# Mutations in a minibinder against a DUF411 protein

The target was a DUF411 domain-containing protein from Alphaproteobacteria, or possibly one domain of it.

Target sequence: MTSLDRRALLALLGASAAFPALARPAAAAPAPITMWRDPGCGCCTEWAKRMEAAFRRPLRIVDAPNMPAVKQAQGVPDDLRSCHTALVDGVVVEGHVPPEDVKALIARRPAGVRGLAVPGMPAGSPGMDVGHDHRQRYQVFAFSAGGKRSVFATHG

The site consisted mostly of loops, with some helical stretches, and offered a mix of acidic, sulfur-containing and glycine residues. The binder was a 92-residue miniprotein that met it with strands and loops.

Starting binder sequence: QIKMAMYKNSSGSIFIKIKKKGLVMYVAPSVKKFPKSKDAKVKQVSENELVLTYKDFTVTAKRISDNIIKVSIKRKNGKQINFGDFILQPEQ

Backbone model:
């Protein structure tokens, strides 16, 4: 692929829209999926792999020295906290949220929802696939910036 | 020996309480238990190693310095999950 061929094609497609947008702003790269975690959190890493597979997109892991500060900055309600916090296309994802629930929220883009949370580290949630005999029923909560929440999904 | 006490990981996201009959894992400030079972077979394997055996998984706490333990969980026939370093907390 030559860059000239692409520029000519895009300019042609933009001719009706004015090609000084050929000054078309360089398409901003999509923000990476970012996850903050404790450096030693193996279950967080396992969840990250599930997210990468489901979204077919790399996830950047940030080892954070102060996870409570990250959660406060992202507006995670105190009683919904988990071991890691992620940002996916402007949506906060707290803990071991099933990737398909994250996809469903993003597809709906409901007004006023800041993110999804699975409080704690329930056995059987993505990345916590230990002890099948200890599998827990758990809820995924949708929450607003003001801390209002509702049940988004129930698993287990 | 590894103390029956509260421990916190370095970033403050996870707490572990080691009890006579098991281990309780918390995320601050709320408490969510994992492992769920309270009835582990608890064995102080050495001065620096505590093993908690549950029905289908094992928790290992290894002391790596005066106040730091490493915690991991291994399911029978499954992957080991490391939870990192946990620092002994003052009482209450």
């Amino acid at each position: 692929m030559t860059s000239l061929d692409r520029r000519a094609l895009l300019a042609l497609l933009g001719a009706s829209a004015a090609f000084p947008a050929l000054a078309r702003p360089a398409a901003a790269a999509p923000a990476p999926i970012t996850m903050w975690r404790d450096p030693g959190c193996g279950c967080c890493t396992e969840w990250a792999k599930r997210m990468e597979a489901a979204f077919r997109r790399p996830l950047r892991i940030v080892d954070a020295p102060n996870m409570p500060a990250v959660k406060q900055a992202q507006g995670v309600p105190d009683d919904l906290r988990s071991c890691h916090t992620a940002l996916v296309d402007g949506v906060v994802v707290e803990g071991h949220v099933p990737p398909e629930d994250v996809k469903a929220l993003i597809a709906r883009r409901p007004a006023g929802v800041r993110g999804l949370a699975v409080p704690g580290m329930p056995a059987g949630s993505p990345g916590m696939d230990v002890g099948h005999d200890h599998r827990q029923r758990y809820q995924v909560f949708a929450f607003s910036a003001g801390g209002k929440r509702s049940v988004f999904a129930t698993h287990g | 020996q590894i103390k029956m006490a509260m421990y916190k990981n370095s970033s403050g996201s996870i707490f572990i309480k080691i009890k006579k009959k098991g281990l309780v894992m918390y995320v601050a400030p709320s408490v969510k238990k994992f492992p769920k079972s309270k009835d582990a077979k608890v064995k102080q394997v050495s001065e620096n190693e505590l093993v908690l055996t549950y029905k289908d998984f094992t928790v290992t706490a290894k002391r790596i310095s005066d106040n730091i333990i490493k915690v991991s969980i291994k399911r029978k026939n499954g992957k080991q999950i490391n939870f990192g370093d946990f620092i002994l907390q003052p009482e209450q």

Every structure and binding outcome described here was computed rather than measured. Each mutant was made from, and compared with, the running best, which at first was the starting design.

## Alanine in place of Ser11

This mutant put alanine in place of Ser11, a binder loop residue. The serine had hydrogen-bonded to target Asp38 through both side chain and backbone, shared a backbone hydrogen bond with target Met67, and rested against both.

The mutant's predicted grip on the target was far looser than before, and it was dropped. No reliable bound arrangement emerged. Alanine lacks serine's hydroxyl, so that group's bond to the target carboxylate was probably an important anchor.

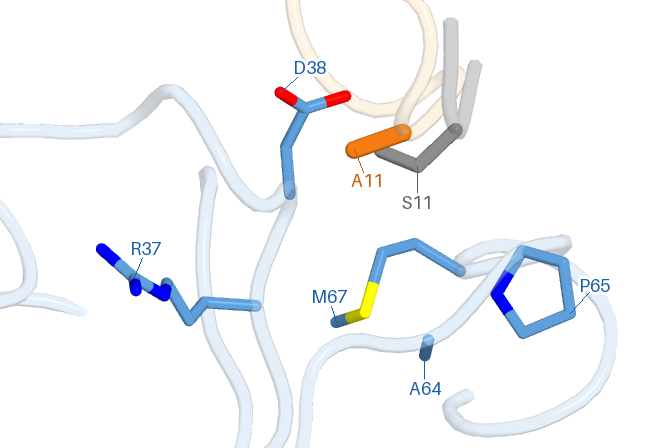
Alanine in place of Ser11, overlaid on the earlier pose, with the old side chain gray, the new one orange and target residues including Asp38 and Met67 blue. Here and below, any dashes link polar atoms that lie close in one sampled model; the text counts only contacts that most of the models share.

## Methionine in place of Asn9 and Pro29, serine in place of Lys32

Methionines replaced the binder's loop residues Asn9 and Pro29, and serine replaced its strand residue Lys32. Asn9 had hydrogen-bonded to target Asp38, Pro29 had touched target Asp78, and Lys32 had lain against target Pro119 and Gly120.

Modeling suggested that the binder roughly retained its affinity, and the starting design was kept. The mutant bound in a different pose. Met9 lay against target Cys43 and Met128 and formed a backbone hydrogen bond with target Gly131, while Met29 grazed target Gly40 and Gly42 and Ser32 had no lasting partner. New nonpolar packing may have offset the lost contacts.

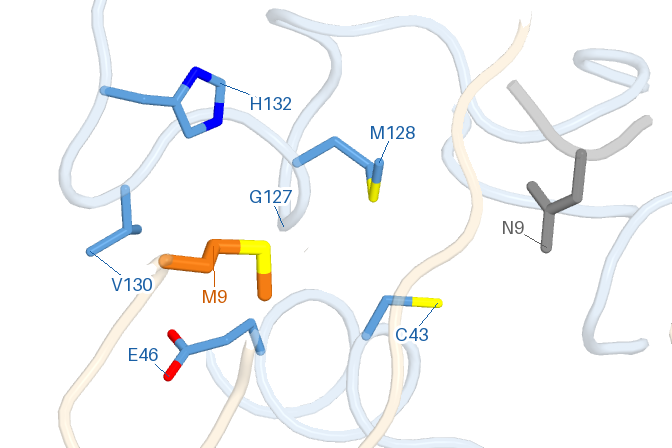
Methionine in place of Asn9, with target Cys43 and Met128 and the old binder overlaid on the new pose.

## Phenylalanine in place of Tyr26, alanine in place of Leu50, lysine in place of Arg75

In the binder's strands, Tyr26 became phenylalanine, Leu50 alanine and Arg75 lysine. Only Arg75 had steadily touched the target, at Val130.

Predicted affinity stood far below that of the running best, and the mutant, which could not be placed with confidence, was set aside. Losing the arginine may have mattered, or the other mutations may have unsettled the binder's fold.

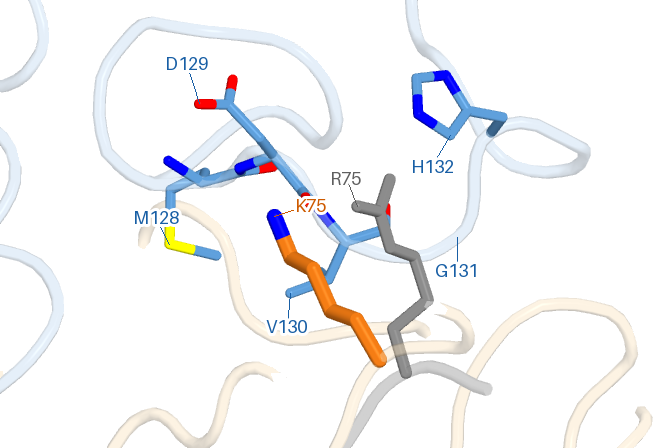
Lysine in place of Arg75, overlaid on the earlier pose near target Asp129 and Val130.

## Asparagine in place of Gly84

Asparagine went in place of Gly84, a binder strand residue whose backbone had hydrogen-bonded to that of target Gly40.

The computed grip was much looser than before, so glycine stayed. The model found no dependable pose. Backbone pairing brings two chains close, and there was probably little room for a side chain here.

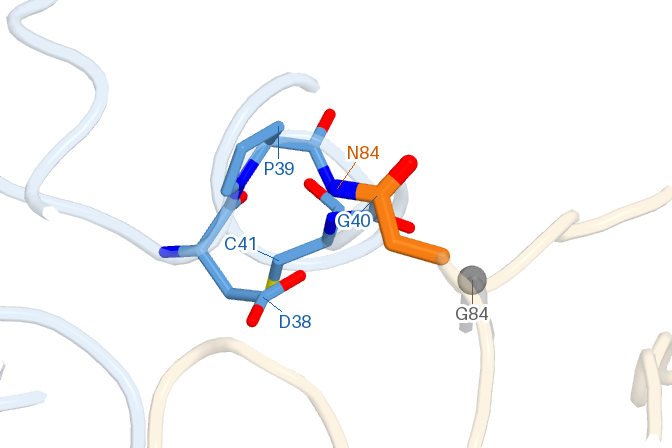
Asparagine in place of Gly84, overlaid on the earlier pose beside target Pro39 and Gly40.

## Proline in place of Ala28, aspartate in place of Glu47, lysine in place of Arg75

The binder's loop residues Ala28 and Glu47 became proline and aspartate, and its Arg75 became lysine. Ala28 had brushed target Arg81, Glu47 had made no consistent contact, and Arg75 had leaned on target Val130.

Modeling suggested that the binder lost a great deal of affinity, and none of the mutations was kept. The pose was too uncertain to interpret. Lysine at position 75 had now appeared in two poor mutants, although proline's constraint on the loop could also have been responsible.

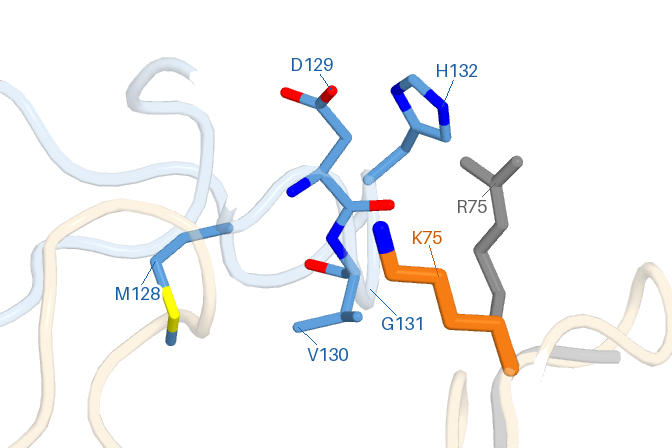
Lysine in place of Arg75, overlaid on the earlier pose alongside target Met128 through His132.

## Lysine in place of Ser10

This mutant carried lysine in place of Ser10, a binder loop residue that had hydrogen-bonded to target Asp38 through backbone and side chain.

Predicted affinity stood above that of the running best, and Lys10 was carried forward. The lysine only skimmed target Asp38 and Pro65, and binder Phe34 lost its packing against target Ala123, Met128 and Val130. These contacts did not explain the gain, though a positive charge near the aspartate may have helped.

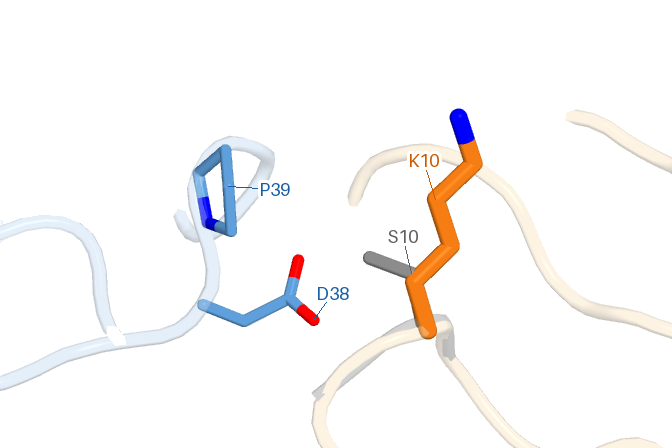
Lysine in place of Ser10, with target Asp38 and Pro39.

## Phenylalanine in place of Asn9

Phenylalanine replaced the binder's Asn9, which had sat against target Asp38 and hydrogen-bonded to it.

The modeled grip was far looser than before, and asparagine stayed. No trustworthy pose was found. A rigid ring that could not replace the hydrogen bond probably fitted poorly beside the carboxylate. Flexible methionine had been tolerated here, but with other mutations and in another pose.

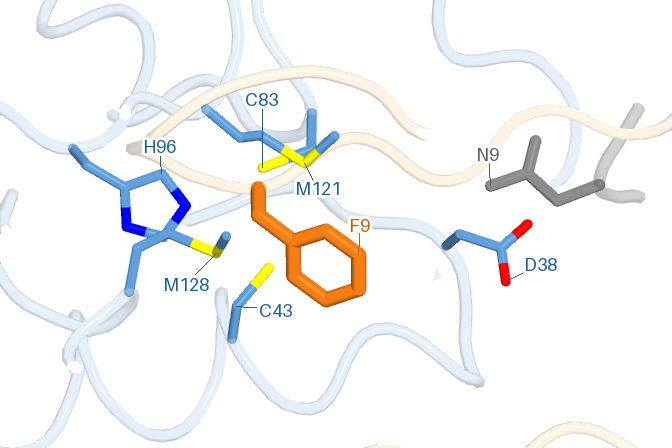
Phenylalanine in place of Asn9, overlaid on the earlier pose among target Asp38, Cys43, Cys83 and Met121.

## Glycine in place of Val31, leucine in place of Ile81, proline in place of Asn82

In the binder's strands, Val31 became glycine, Ile81 leucine and Asn82 proline. Val31 had lacked a steady partner, Ile81 had touched target Gly42, Cys43 and Val130, and Asn82 had shared a backbone hydrogen bond with target Gly42.

Modeling suggested that the binder gained affinity, and all three mutations joined the running best. Leu81 still covered target Gly42 and Cys43, while Pro82 kept the backbone bond and added packing against that glycine. Binder Phe34 regained target Ala123, Met128 and Val130. Proline can still accept a hydrogen bond at its carbonyl, and its ring may have steadied this segment, but no mutation could be credited alone.

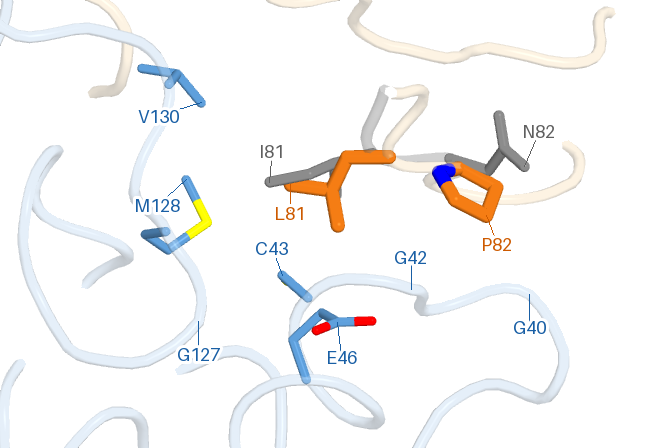
Leucine in place of Ile81 and proline in place of Asn82, with target Gly42, Cys43 and Val130.

## Glutamate in place of Val27

Glutamate went in place of Val27, a binder strand residue that had nestled against target Arg81, Ser82, Gly120 and Met121.

Computed affinity stood far below that of the running best, so valine was retained. The pose shifted and Glu27 touched only target Arg81. Some contacts formed elsewhere, but others disappeared, including the hydrogen bond from binder Asn9 to target Asp38. Burying a charge against the target's glycine and methionine was probably too costly.

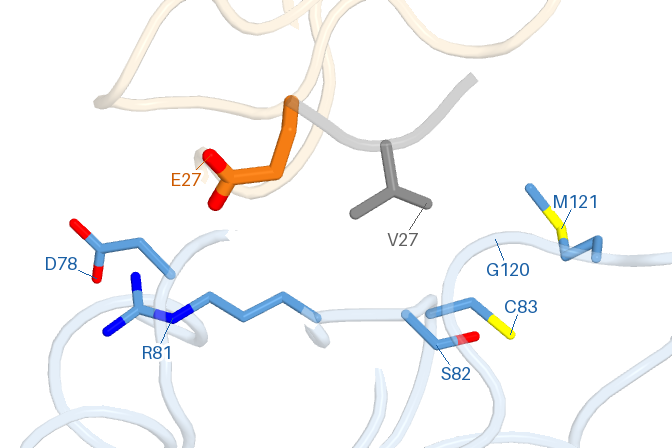
Glutamate in place of Val27, with target Arg81, Ser82, Gly120 and Met121.

## Histidine in place of Asn9, tryptophan in place of Ile14, leucine in place of Phe83

The binder's Asn9 became histidine, and its strand residues Ile14 and Phe83 became tryptophan and leucine. Asn9 had bonded to target Asp38, Ile14 had touched target Cys83 and Met121, and Phe83 had covered target Cys43 and Met128.

The predicted grip was much looser than before, and the mutant was discarded. In a shifted pose, His9 hardly reached target Asp38, Trp14 met target Ser82, Cys83 and Met121, and Leu83 touched only target Met121. Binder Ser11 lost its hydrogen bonds to target Asp38 and Met67. Together, the mutations may have levered that loop out of position.

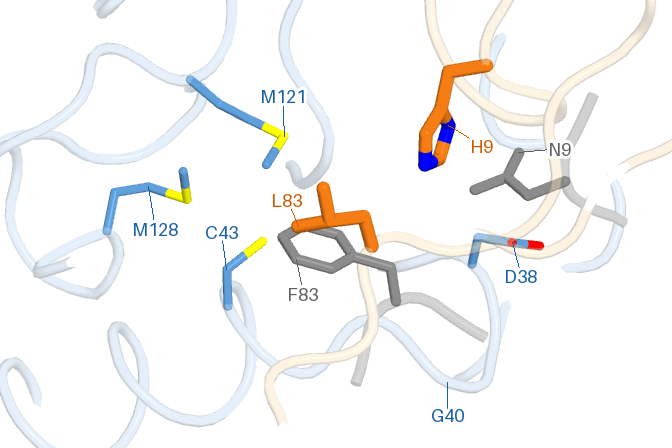
Leucine in place of Phe83 and histidine in place of Asn9, with target Asp38, Cys43, Met121 and Met128.

## Tyrosine in place of Lys10 and Leu81, lysine in place of Arg75

Tyrosines replaced the binder's Lys10 and Leu81, and lysine replaced its Arg75. In the running best, Lys10's backbone bonded to target Asp38 and Leu81 touched target Gly42 and Cys43. Arg75 lay along target Asp129 and Val130, hydrogen-bonding to the aspartate's backbone.

Modeling suggested a large loss of affinity, and the running best was unchanged. The binder shifted. Tyr10 kept the backbone bond and reached target Pro39 and Pro65, but Tyr81 had no stable contact and Lys75 merely grazed target Gly131. Binder Ser11 lost its backbone bond to target Met67. The combined losses apparently outweighed the new packing.

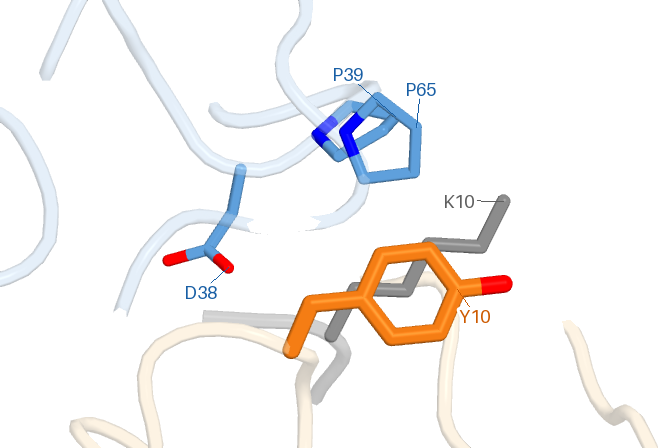
Tyrosine in place of Lys10, with target Asp38, Pro39 and Pro65 and the old binder overlaid on the new pose.

## Leucine in place of Gly12, tyrosine in place of Pro29, glutamate in place of Gly84

The binder's Gly12 became leucine, Pro29 tyrosine and Gly84 glutamate. In the loops, Gly12 had brushed target Pro68 and Pro29 had rested on target Asp78, while Gly84 had paired with the backbone of target Gly40.

Predicted affinity stood far below that of the running best, and the mutant was dropped. It had no well-defined pose. Crowding at position 84 would fit the earlier asparagine result, but either larger loop residue could have contributed.

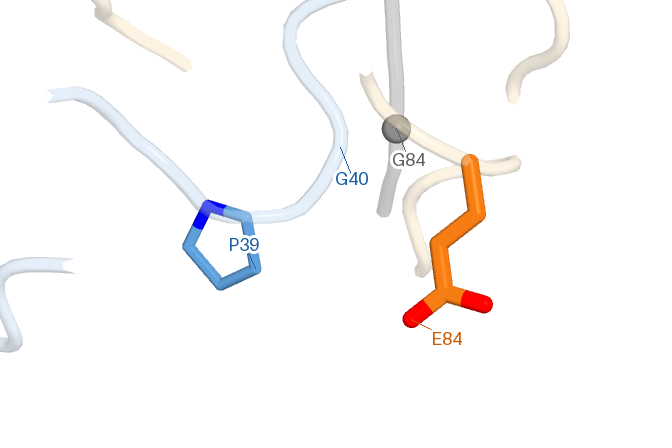
Glutamate in place of Gly84, overlaid on the earlier pose near target Pro39 and Gly40.

## Glycine in place of Pro29

Glycine went in place of Pro29, the binder loop residue resting on target Asp78.

The predicted grip was tighter than before, and this mutant became the running best. Gly29 made only glancing contact with target Asp78 and Arg81. Its neighbor Ser30, however, now hydrogen-bonded to the backbones of both and lay against the arginine. Binder Ser13 lost target Cys83, and binder Val27 lost target Arg81. Removing the proline ring probably freed the loop to reach the target's backbone.

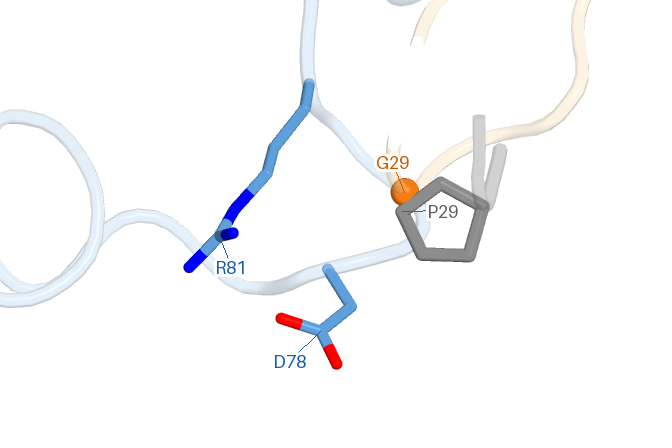
Glycine in place of Pro29, with target Asp78 and Arg81.

## Glutamate in place of Val27, alongside Gly29

Glutamate again replaced the binder's Val27, which now touched target Ser82, Gly120 and Met121.

Modeling suggested that the binder lost much of its affinity, and valine stayed. Glu27 formed a salt bridge with target Arg81, but the pose shifted and binder Ser30 lost its new hydrogen bonds. The charge pair seemed unable to make up for these bonds and the valine's nonpolar fit.

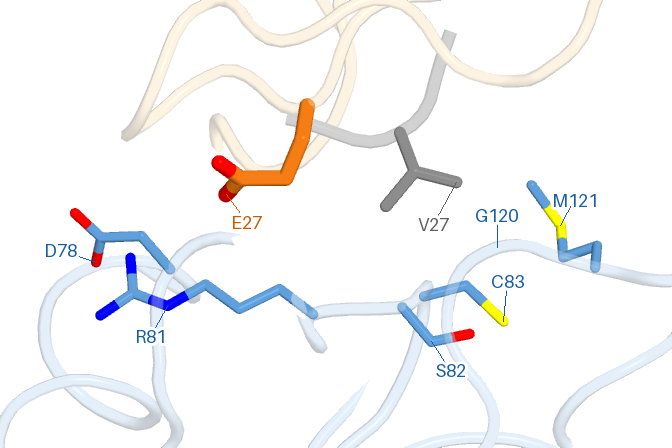
Glutamate in place of Val27, with target Asp78, Arg81, Gly120 and Met121.

## Valine in place of Ile64

Valine went in place of Ile64, a binder strand residue with no persistent target contact.

Computed affinity stood about level with that of the running best, and isoleucine was kept. Val64 did not engage the target either, so trimming one carbon here probably left the interface undisturbed.

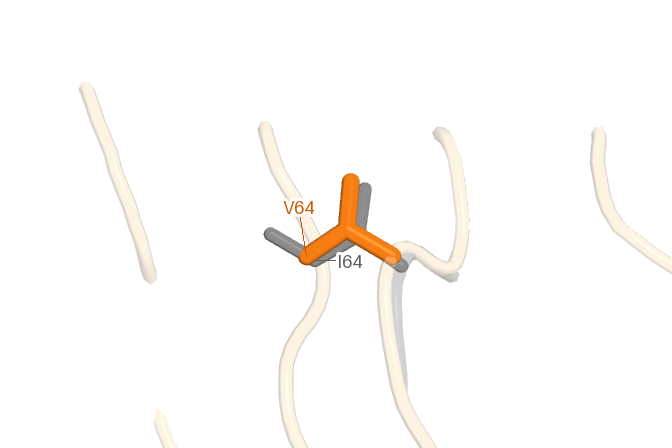
Valine in place of Ile64, with no target residue near enough to draw.

## Glutamine in place of Ser13

Glutamine replaced Ser13, a binder loop residue that had touched target Met67.

The predicted grip was not appreciably tighter or looser than before, and serine stayed. Gln13 hydrogen-bonded to target Asp38 and the backbone of target Cys83, and also lay against target Met67 and Pro68. Meanwhile, binder Lys10 and Ser11 lost their backbone bonds to target Asp38. The longer side chain appeared to trade existing interactions for new ones of similar worth.

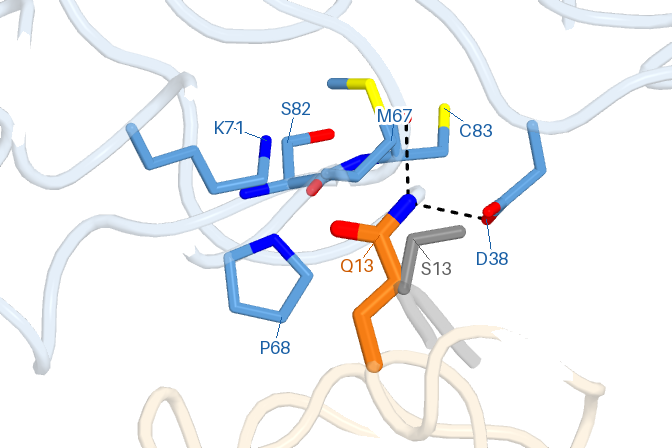
Glutamine in place of Ser13, with target Asp38, Met67, Pro68 and Cys83.

## The resulting design

The overall best was the mutant that introduced Gly29, which also carried Lys10, Gly31, Leu81 and Pro82. It was predicted to bind far better than the starting design, and its interface was modeled with confidence.

Final binder sequence: QIKMAMYKNKSGSIFIKIKKKGLVMYVAGSGKKFPKSKDAKVKQVSENELVLTYKDFTVTAKRISDNIIKVSIKRKNGKQLPFGDFILQPEQ

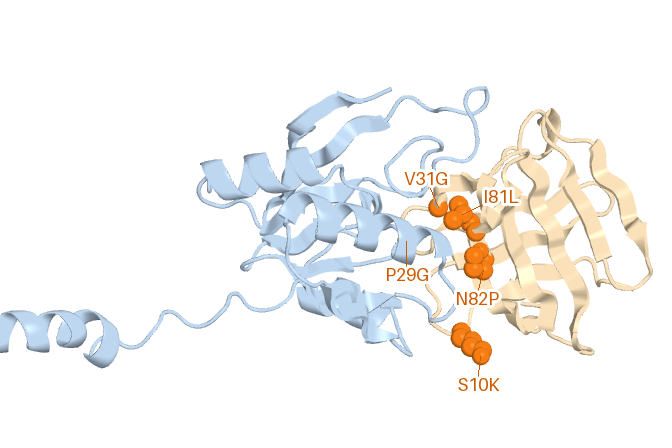
The whole final complex, with the target pale blue, the binder pale orange and side chains that differ from the start as orange spheres.

## What the target wanted from a binder

Around target Asp38, the predictions favored small polar side chains at binder Asn9 and Ser11, with lysine between them. They also favored hydrogen bonds to the target's backbone: binder Gly84 to target Gly40, binder Pro82 to target Gly42, and binder Ser30, beside a flexible Gly29, to target Asp78 and Arg81.

In the favored design, nonpolar binder residues Ile14, Val27, Phe34, Leu81 and Phe83 covered the surface around target Cys43, Met121, Met128 and Val130. Binder Lys55 and Lys79 formed salt bridges with target Asp133 and Glu46, respectively, though neither lysine was mutated.

The predictions argued against removing the hydroxyl at binder position 11, placing an aromatic ring at 9, adding a side chain at 84, or putting glutamate at 27, even with a salt bridge available. Keeping binder Arg75 also looked prudent, although lysine there was only tested alongside other mutations.